User: The target is a SusC/RagA family TonB-linked outer membrane protein from Bacteroides.
Target sequence: MKKHLLFFLFLVLGSMLYAQGMKTVTGVVVDEYGEPMPGVSVVVKGTTNGTVTDLDGKFTITVPIGSILVFSFVGYQTMEVKVGANTGSIRVEMKPNYQNLDNTLD
Starting binder sequence: SRTVRALARRFFLDGEPYLTVLFANGAKAVARIEDPDDLKRPRTVPLRLTVRQAGKPPRVLDADVELNPFEREFESLIRIN

Backbone model:
């Protein structure tokens, strides 16, 4: 095999592996009634890489394939979603955590 | 007017501060914090809350909201006007 072809194949192969290591995930986070949830924390588990949902409940985050996205909001159960190579746009429905919701109003 | 306690959480969108509020009845609100200096000390500030509640259209409430600059998530006293 020619040296130039072997070197080129190595560069192309390395570039392809790097490109498949990261994924841009988009989605929307909604509550138990289907209403968009602004301000939901979206963080890669075990890291500080994260974002927050906007006023329409939407987020965008670029993460390694195989990452776990952790969705958290005050008074709601934490949700986890694993990112695969084919993960695209996702819809996350949050569930309230009634055991942690303090009803001290009034 | 009446005063309620609610769970509040501060977050930022494009560098601008926001507050989300969860009321005991399940209603949720969001407000922009217009003056970022209001986040530099504990104080109660007037905020315009956009409230969303299941089965109702979004509505606006004017309220005096207790802010906590030391905690991202906190219990707030909110006076609804």
């Amino acid at each position: 095999m020619k040296k130039h072809l072997l070197f080129f194949l190595f560069l192309v192969l390395g570039s392809m592996l790097y490109a498949q290591g990261m994924k841009t995930v988009t989605g929307v986070v909604v509550d138990e009634y289907g209403e968009p949830m602004p301000g939901v924390s979206v963080v890669v588990k075990g890291t500080t890489n994260g974002t927050v949902t906007d006023l329409d409940g939407k987020f965008t985050i670029t993460v390694p394939i195989g990452s776990i996205l952790v969705f958290s909001f005050v008074g709601y159960q934490t949700m986890e979603v694993k990112v695969g190579a084919n993960t695209g746009s996702i819809r996350v429905e949050m569930k309230p955590n009634y055991q942690n919701l303090d009803n001290t109003l009034d | 007017s009446r005063t309620v306690r609610a769970l509040a959480r501060r977050f930022f969108l494009d560098g601008e501060p926001y507050l989300t509020v969860l009321f005991a009845n399940g209603a949720k609100a969001v407000a922009r914090i217009e003056d970022p200096d209001d986040l530099k000390r504990p104080r109660t500030v007037p905020l315009r809350l956009t409230v969303r509640q299941a089965g109702k259209p979004p509505r606006v409430l004017d309220a005096d909201v207790e802010l906590n600059p030391f905690e991202r998530e906190f219990e707030s006293l909110i006076r609804i006007n």

Model: All structures and binding effects discussed here are computed predictions rather than laboratory measurements.

User: Might the Ala24→Val variant be expected to bind the target more poorly?

Model: No; binding should be similar. Ala24, on the binder's second strand, has no consistent contact, while valine reaches target Thr104 and Leu105. The added packing brings no clear predicted gain, so the starting design remains the parent sequence.

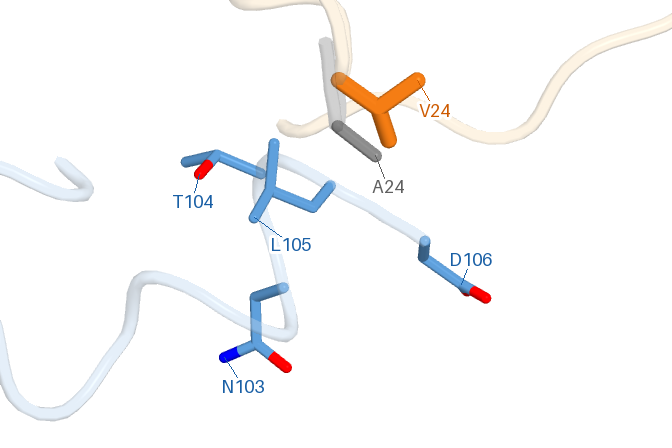
Ala24→Val near target Asn103, Thr104, Leu105 and Asp106, with the old side chain gray, the new one orange and target residues blue. These views use one predicted model apiece and draw its polar contacts as dashes; the discussion ignores those that don't recur across predictions.

User: Is predicted binding lower or higher after Glu75→Thr?

Model: Neither; essentially the same. Neither side chain holds a steady contact from this spot on the binder's sixth strand. Binder Arg5 loses touch with target Leu105, apparently at little cost. Glu75 stays.

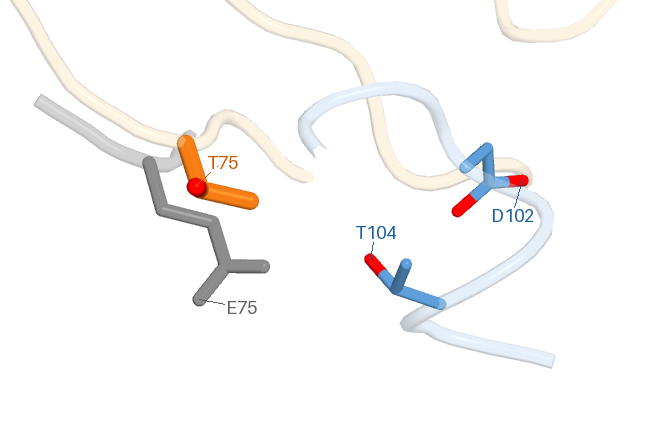
Glu75→Thr with target Asp102 and Thr104.

User: Report the expected outcome of Lys28→Met relative to the parent sequence.

Model: Likely impaired. Lys28, on the binder's third strand, forms a salt bridge with target Asp31 and both hydrogen-bonds to and rests against Tyr76. Methionine packs against target Phe73 and Tyr76 but has no charged amine. Losing those polar bonds probably outweighs the contacts gained here and elsewhere, so Lys28 stays.

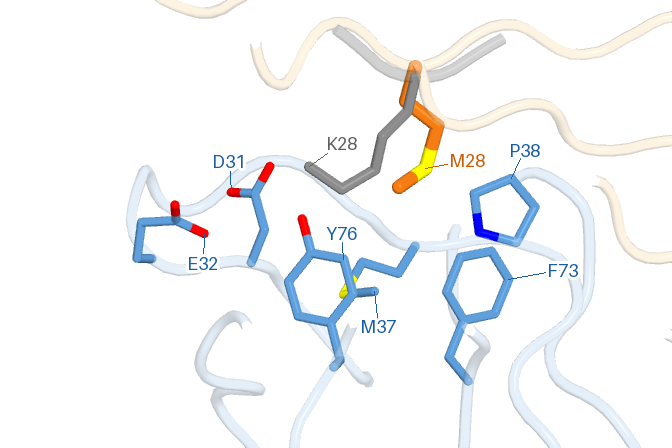
Lys28→Met among target Asp31, Met37, Phe73 and Tyr76.

User: Is Glu73→Leu predicted to be better, worse or the same for binding?

Model: Worse. Glu73, on the binder's sixth strand, lies against target Val74, and so does leucine. A hydrophobic partner might seem to suit valine, and the contacts don't explain the decline. The parent sequence keeps glutamate.

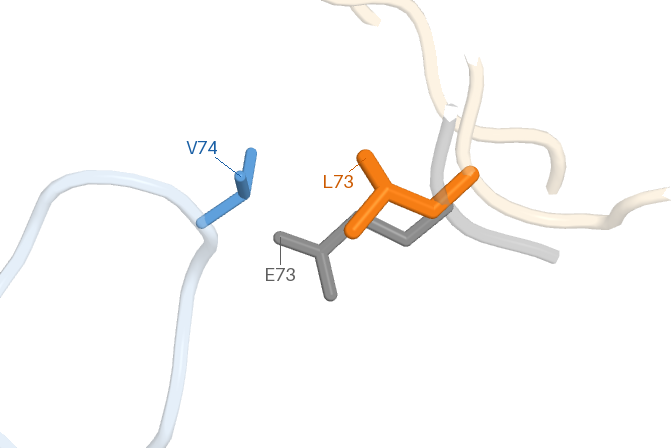
Glu73→Leu beside target Val74.

User: Would you keep Tyr18→Trp or drop it?

Model: Either way; predicted binding doesn't shift. Both aromatic rings cover target Leu55 from the binder's second strand. Nearby contacts trade off: binder Val30 gains target Pro38, for example, while binder Phe11 loses it. Tyr18 is retained.

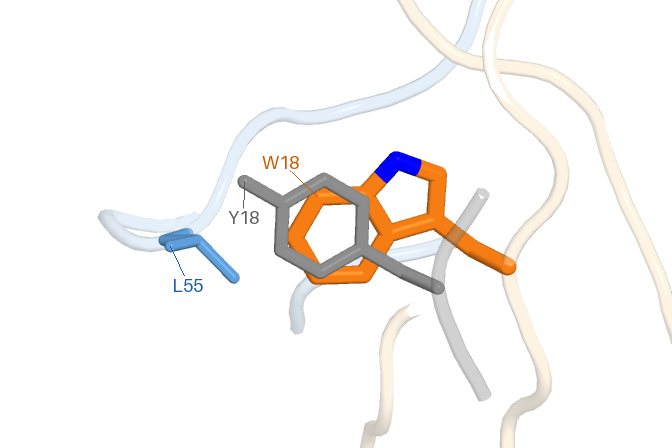
Tyr18→Trp beside target Leu55.

User: Might Arg9→Lys be expected to weaken binding?

Model: No; it should bind better. Arg9, on the binder's first strand, hydrogen-bonds to the backbone of target Ser72. Lysine instead bonds to the target's Gly39 backbone and Ser41, and packs against Gly39 and Phe73. Its compact tip seems to fit this polar site better than arginine's broad one. This candidate becomes the parent sequence.

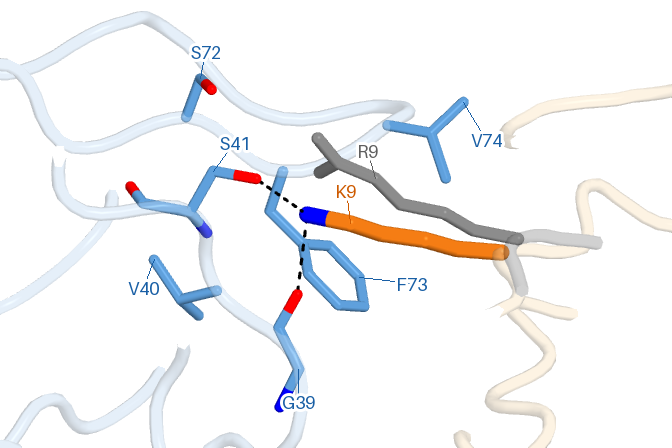
Arg9→Lys among target Gly39, Ser41, Ser72 and Phe73.

User: Does Phe11→Met lower or raise predicted binding?

Model: It lowers it sharply. Phe11, on the binder's first strand, sits against target Pro38, Gly39 and Val52, whereas methionine touches only Ser41. The binder shifts, and its Lys9 loses both hydrogen bonds. The flat ring probably seats this strand in a way a flexible chain cannot. Phe11 stays.

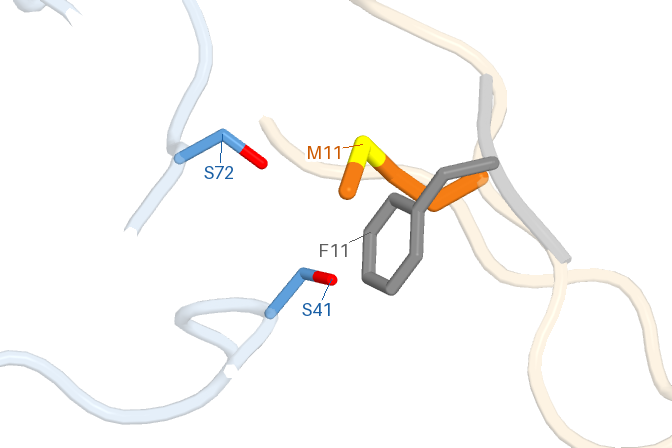
Phe11→Met near target Ser41 and Ser72, with the old binder overlaid on the new pose.

User: What is the expected outcome of Lys9→Tyr against the parent sequence?

Model: Likely much impaired. Tyrosine touches target Gly39 and Val74 but makes neither of lysine's hydrogen bonds, and the binder changes position. A bulky, rigid ring seems unable to place its polar tip where lysine does. Lys9 stays.

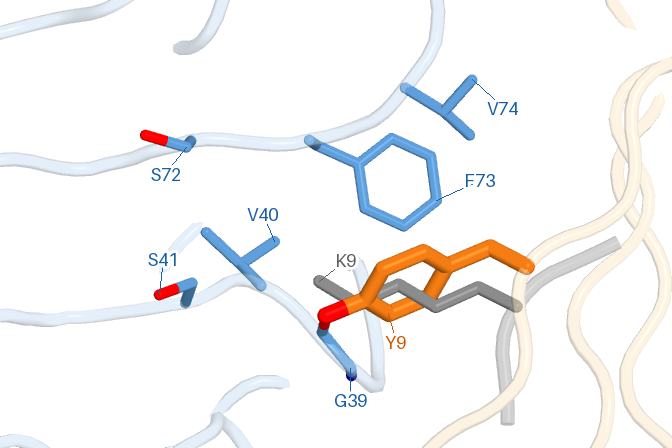
Lys9→Tyr among target Gly39, Ser41, Phe73 and Val74.

User: Is Phe12→Ile better, worse or the same in the predictions?

Model: The same. Both residues only graze target Val52. Neighboring side chains on a strand point opposite ways, so binder position 12 probably faces away from the surface Phe11 covers. The swap is not carried forward.

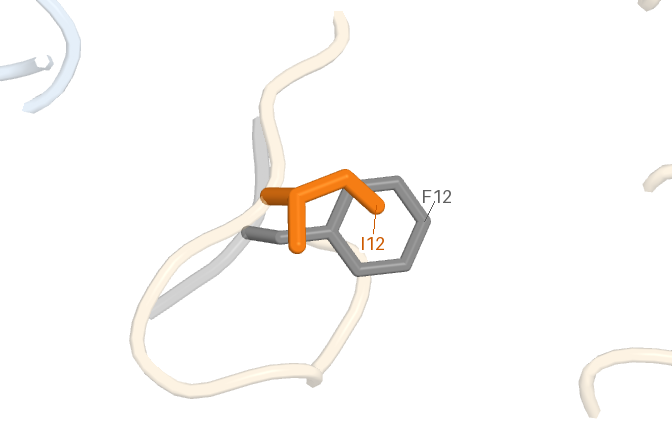
Phe12→Ile, with no target residue near enough to draw.

User: Would you keep or drop Glu75→Gln?

Model: Either would do; binding is predicted to hold level. In the current parent sequence, Glu75 touches target Leu105, and glutamine gives up that contact, which suggests it matters little. Glu75 remains.

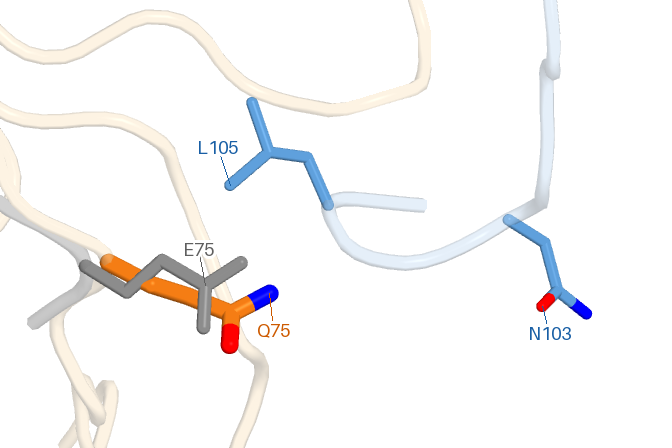
Glu75→Gln near target Asn103 and Leu105.

User: Might the Tyr18→Glu candidate be expected to bind more poorly?

Model: Yes, far poorer binding is expected. Tyrosine covers target Leu55, but the glutamate candidate has no reliable pose from which to read contacts. Since tryptophan is tolerated, a plausible inference is that this patch needs a broad nonpolar face, which a short, charged side chain lacks. Tyr18 stays.

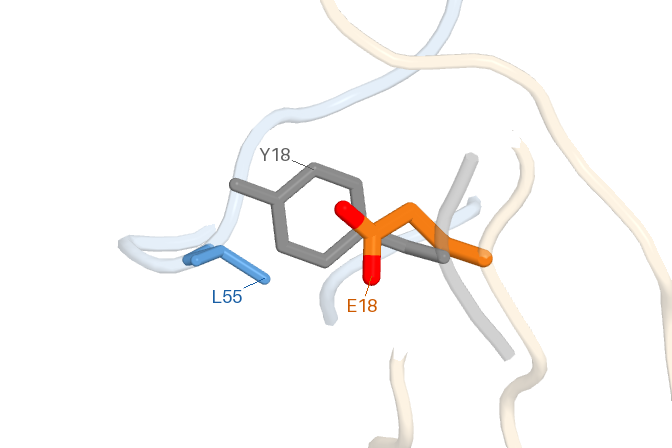
Tyr18→Glu with target Leu55.

User: Is modelled binding lower or higher after Thr20→Ile?

Model: Higher. Thr20, on the binder's second strand, contacts target Phe73, and isoleucine reaches both Phe73 and Pro38. The pose adjusts, and binder Val30 meets Pro38 too, though binder Leu22 and Lys28 each lose some packing. Isoleucine keeps the branched shape that suits strands and probably fills this hydrophobic spot better. This is the new parent sequence.

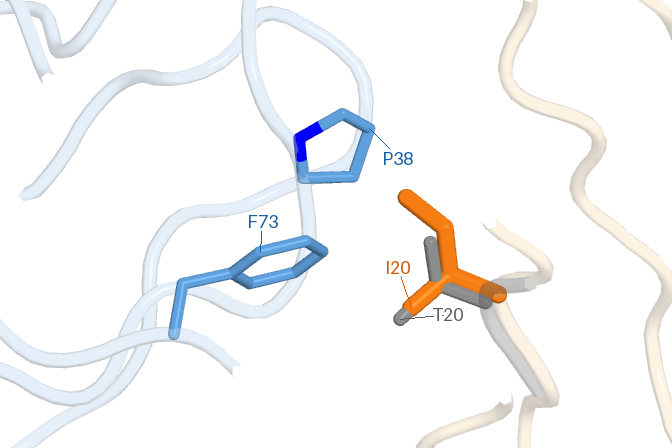
Thr20→Ile beside target Pro38 and Phe73.

User: Give the expected outcome of Glu73→Arg relative to that parent sequence.

Model: Likely impaired by a wide margin. Arginine loses glutamate's contact with target Val74 and finds no steady replacement, although binder Phe74 now touches that valine. The longer, oppositely charged side chain may simply not suit the site. Glu73 stays.

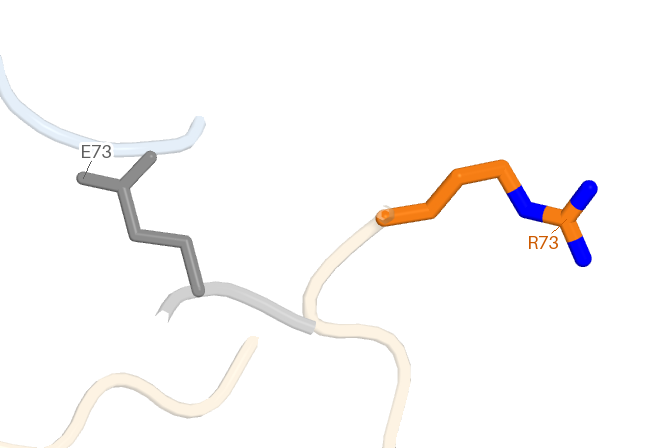
Glu73→Arg, with the old binder overlaid on the new pose and no target residue near enough to draw.

User: Is Glu73→Val expected to be better, worse or the same?

Model: Worse. Valine preserves the packing against target Val74, as leucine does, yet both fall short. That suggests glutamate supplies something beyond nonpolar contact, and it is kept.

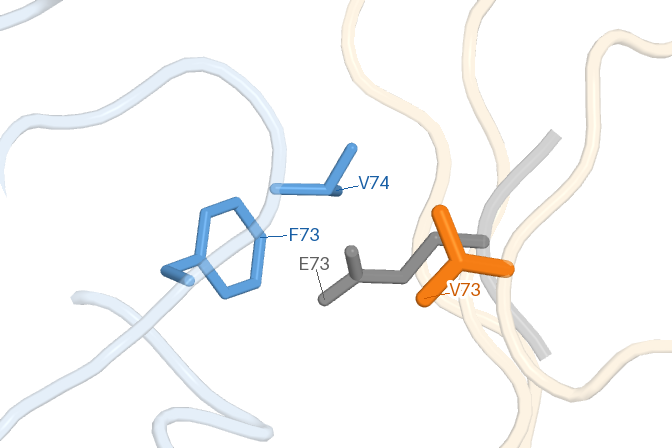
Glu73→Val near target Phe73 and Val74.

User: Would you keep Val4→Ser + Phe12→Glu + Arg41→Gly or drop it?

Model: Keep it; predicted binding improves. On the binder's first strand, Ser4 brushes target Asn103 where valine has no steady contact, and Glu12 grazes target Val52 as phenylalanine does. Binder loop position 41 has no lasting contact before or after. The gains appear elsewhere: the backbones of binder Arg5 and Ala24 hydrogen-bond to target Asn103, and binder Ala27 meets Leu105. The target's C-terminal tail may be better anchored, but no single swap can be credited. All three enter the parent sequence.

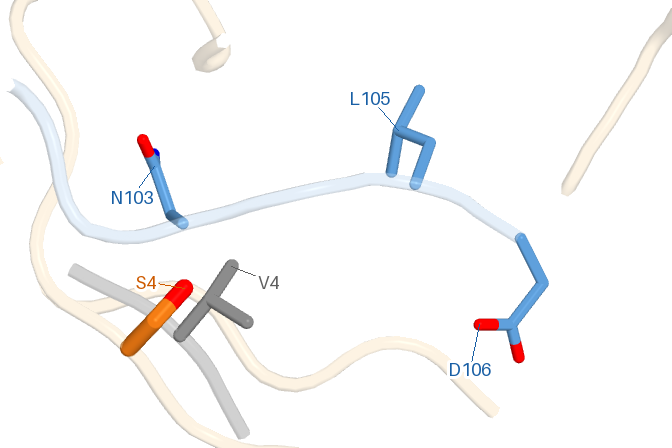
Val4→Ser near target Asn103, Leu105 and Asp106.

User: Might Glu73→Gln be expected to reduce binding?

Model: Yes, weaker binding is expected. In this parent sequence, Glu73 both packs against target Val74 and hydrogen-bonds to its backbone. Glutamine keeps only the packing, and the binder's three new contacts with the tail disappear. Since glutamine is nearly the same shape, the carboxylate probably matters, which also fits the leucine, valine and arginine results. Glu73 stays.

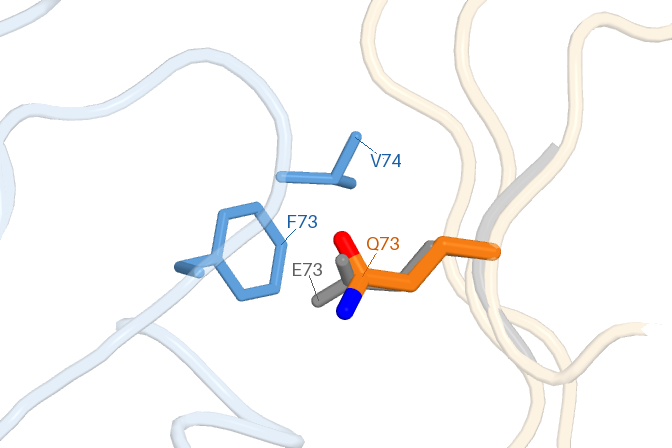
Glu73→Gln near target Phe73 and Val74.

User: Is predicted binding lower or higher with Lys9→Gln?

Model: Neither; about the same. Glutamine keeps lysine's bond to the target's Gly39 backbone and its contact with Phe73, and trades the Ser41 bond for one to the Val74 backbone. Binder Glu73 loses its own bond there, while binder Leu22 gains packing. Position 9 seems to need a slim hydrogen-bond donor more than a charge. Lys9 remains.

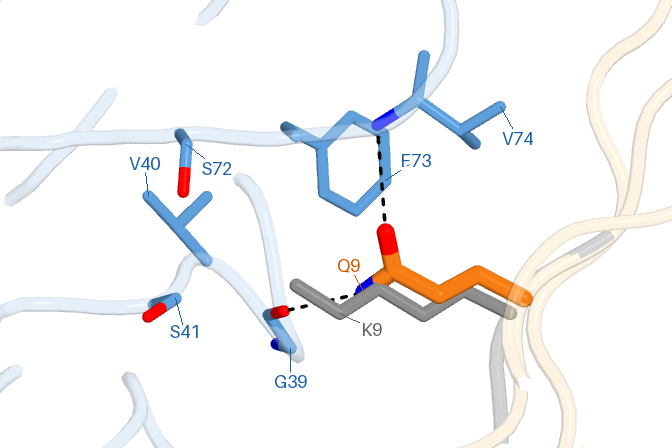
Lys9→Gln among target Gly39, Ser41, Phe73 and Val74.

User: Report the expected outcome of Phe11→Tyr relative to the parent sequence.

Model: Likely severely impaired. Phenylalanine rests on target Pro38 and Gly39, while tyrosine keeps only Gly39. The binder also loses contacts with target Asn103, Leu105 and Glu35. The added hydroxyl may have no room or partner here, unseating the ring. Phe11 stays.

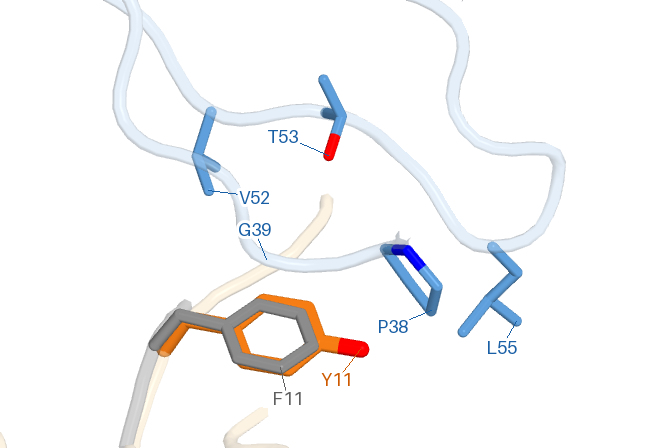
Phe11→Tyr near target Pro38, Gly39, Val52 and Leu55.

User: Which design is best overall, and what does this target want from a binder?

Model: The best carries Val4→Ser + Arg9→Lys + Phe12→Glu + Thr20→Ile + Arg41→Gly. It is predicted to bind far better than the starting design, with a confidently modelled interface.
Final binder sequence: SRTSRALAKRFELDGEPYLIVLFANGAKAVARIEDPDDLKGPRTVPLRLTVRQAGKPPRVLDADVELNPFEREFESLIRIN

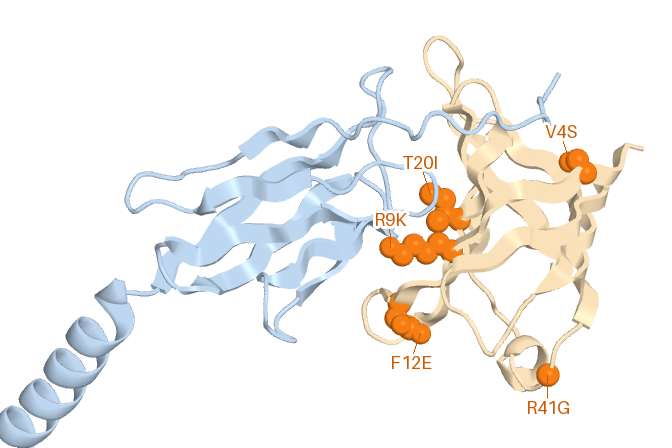
The final complex, with the target pale blue, the binder pale orange and side chains that differ from the start as orange spheres.

The predictions favor a binder sheet with well-fitted nonpolar side chains: phenylalanine at 11 over target Pro38 and Gly39, isoleucine at 20 against Pro38 and Phe73, and tyrosine or tryptophan at 18 over Leu55. Binder Leu7, Leu13 and Leu22 extend this surface, though no swap tests them.

They also favor three polar anchors on the binder: lysine or glutamine at 9 bonding to the target's Gly39 backbone, lysine at 28 pairing with Asp31 and Tyr76, and glutamate at 73 bonding to the Val74 backbone. In the best design, the backbones of binder Arg5 and Ala24 also hold target Asn103. Binder positions 12 and 75 appear tolerant.

The swaps to avoid, by these predictions, are methionine or tyrosine at 11, glutamate at 18, tyrosine at 9, methionine at 28, and neutral or positive replacements for Glu73. Lysine is also favored over arginine at 9, and extra nonpolar contact is unlikely to help when it costs a well-placed polar bond.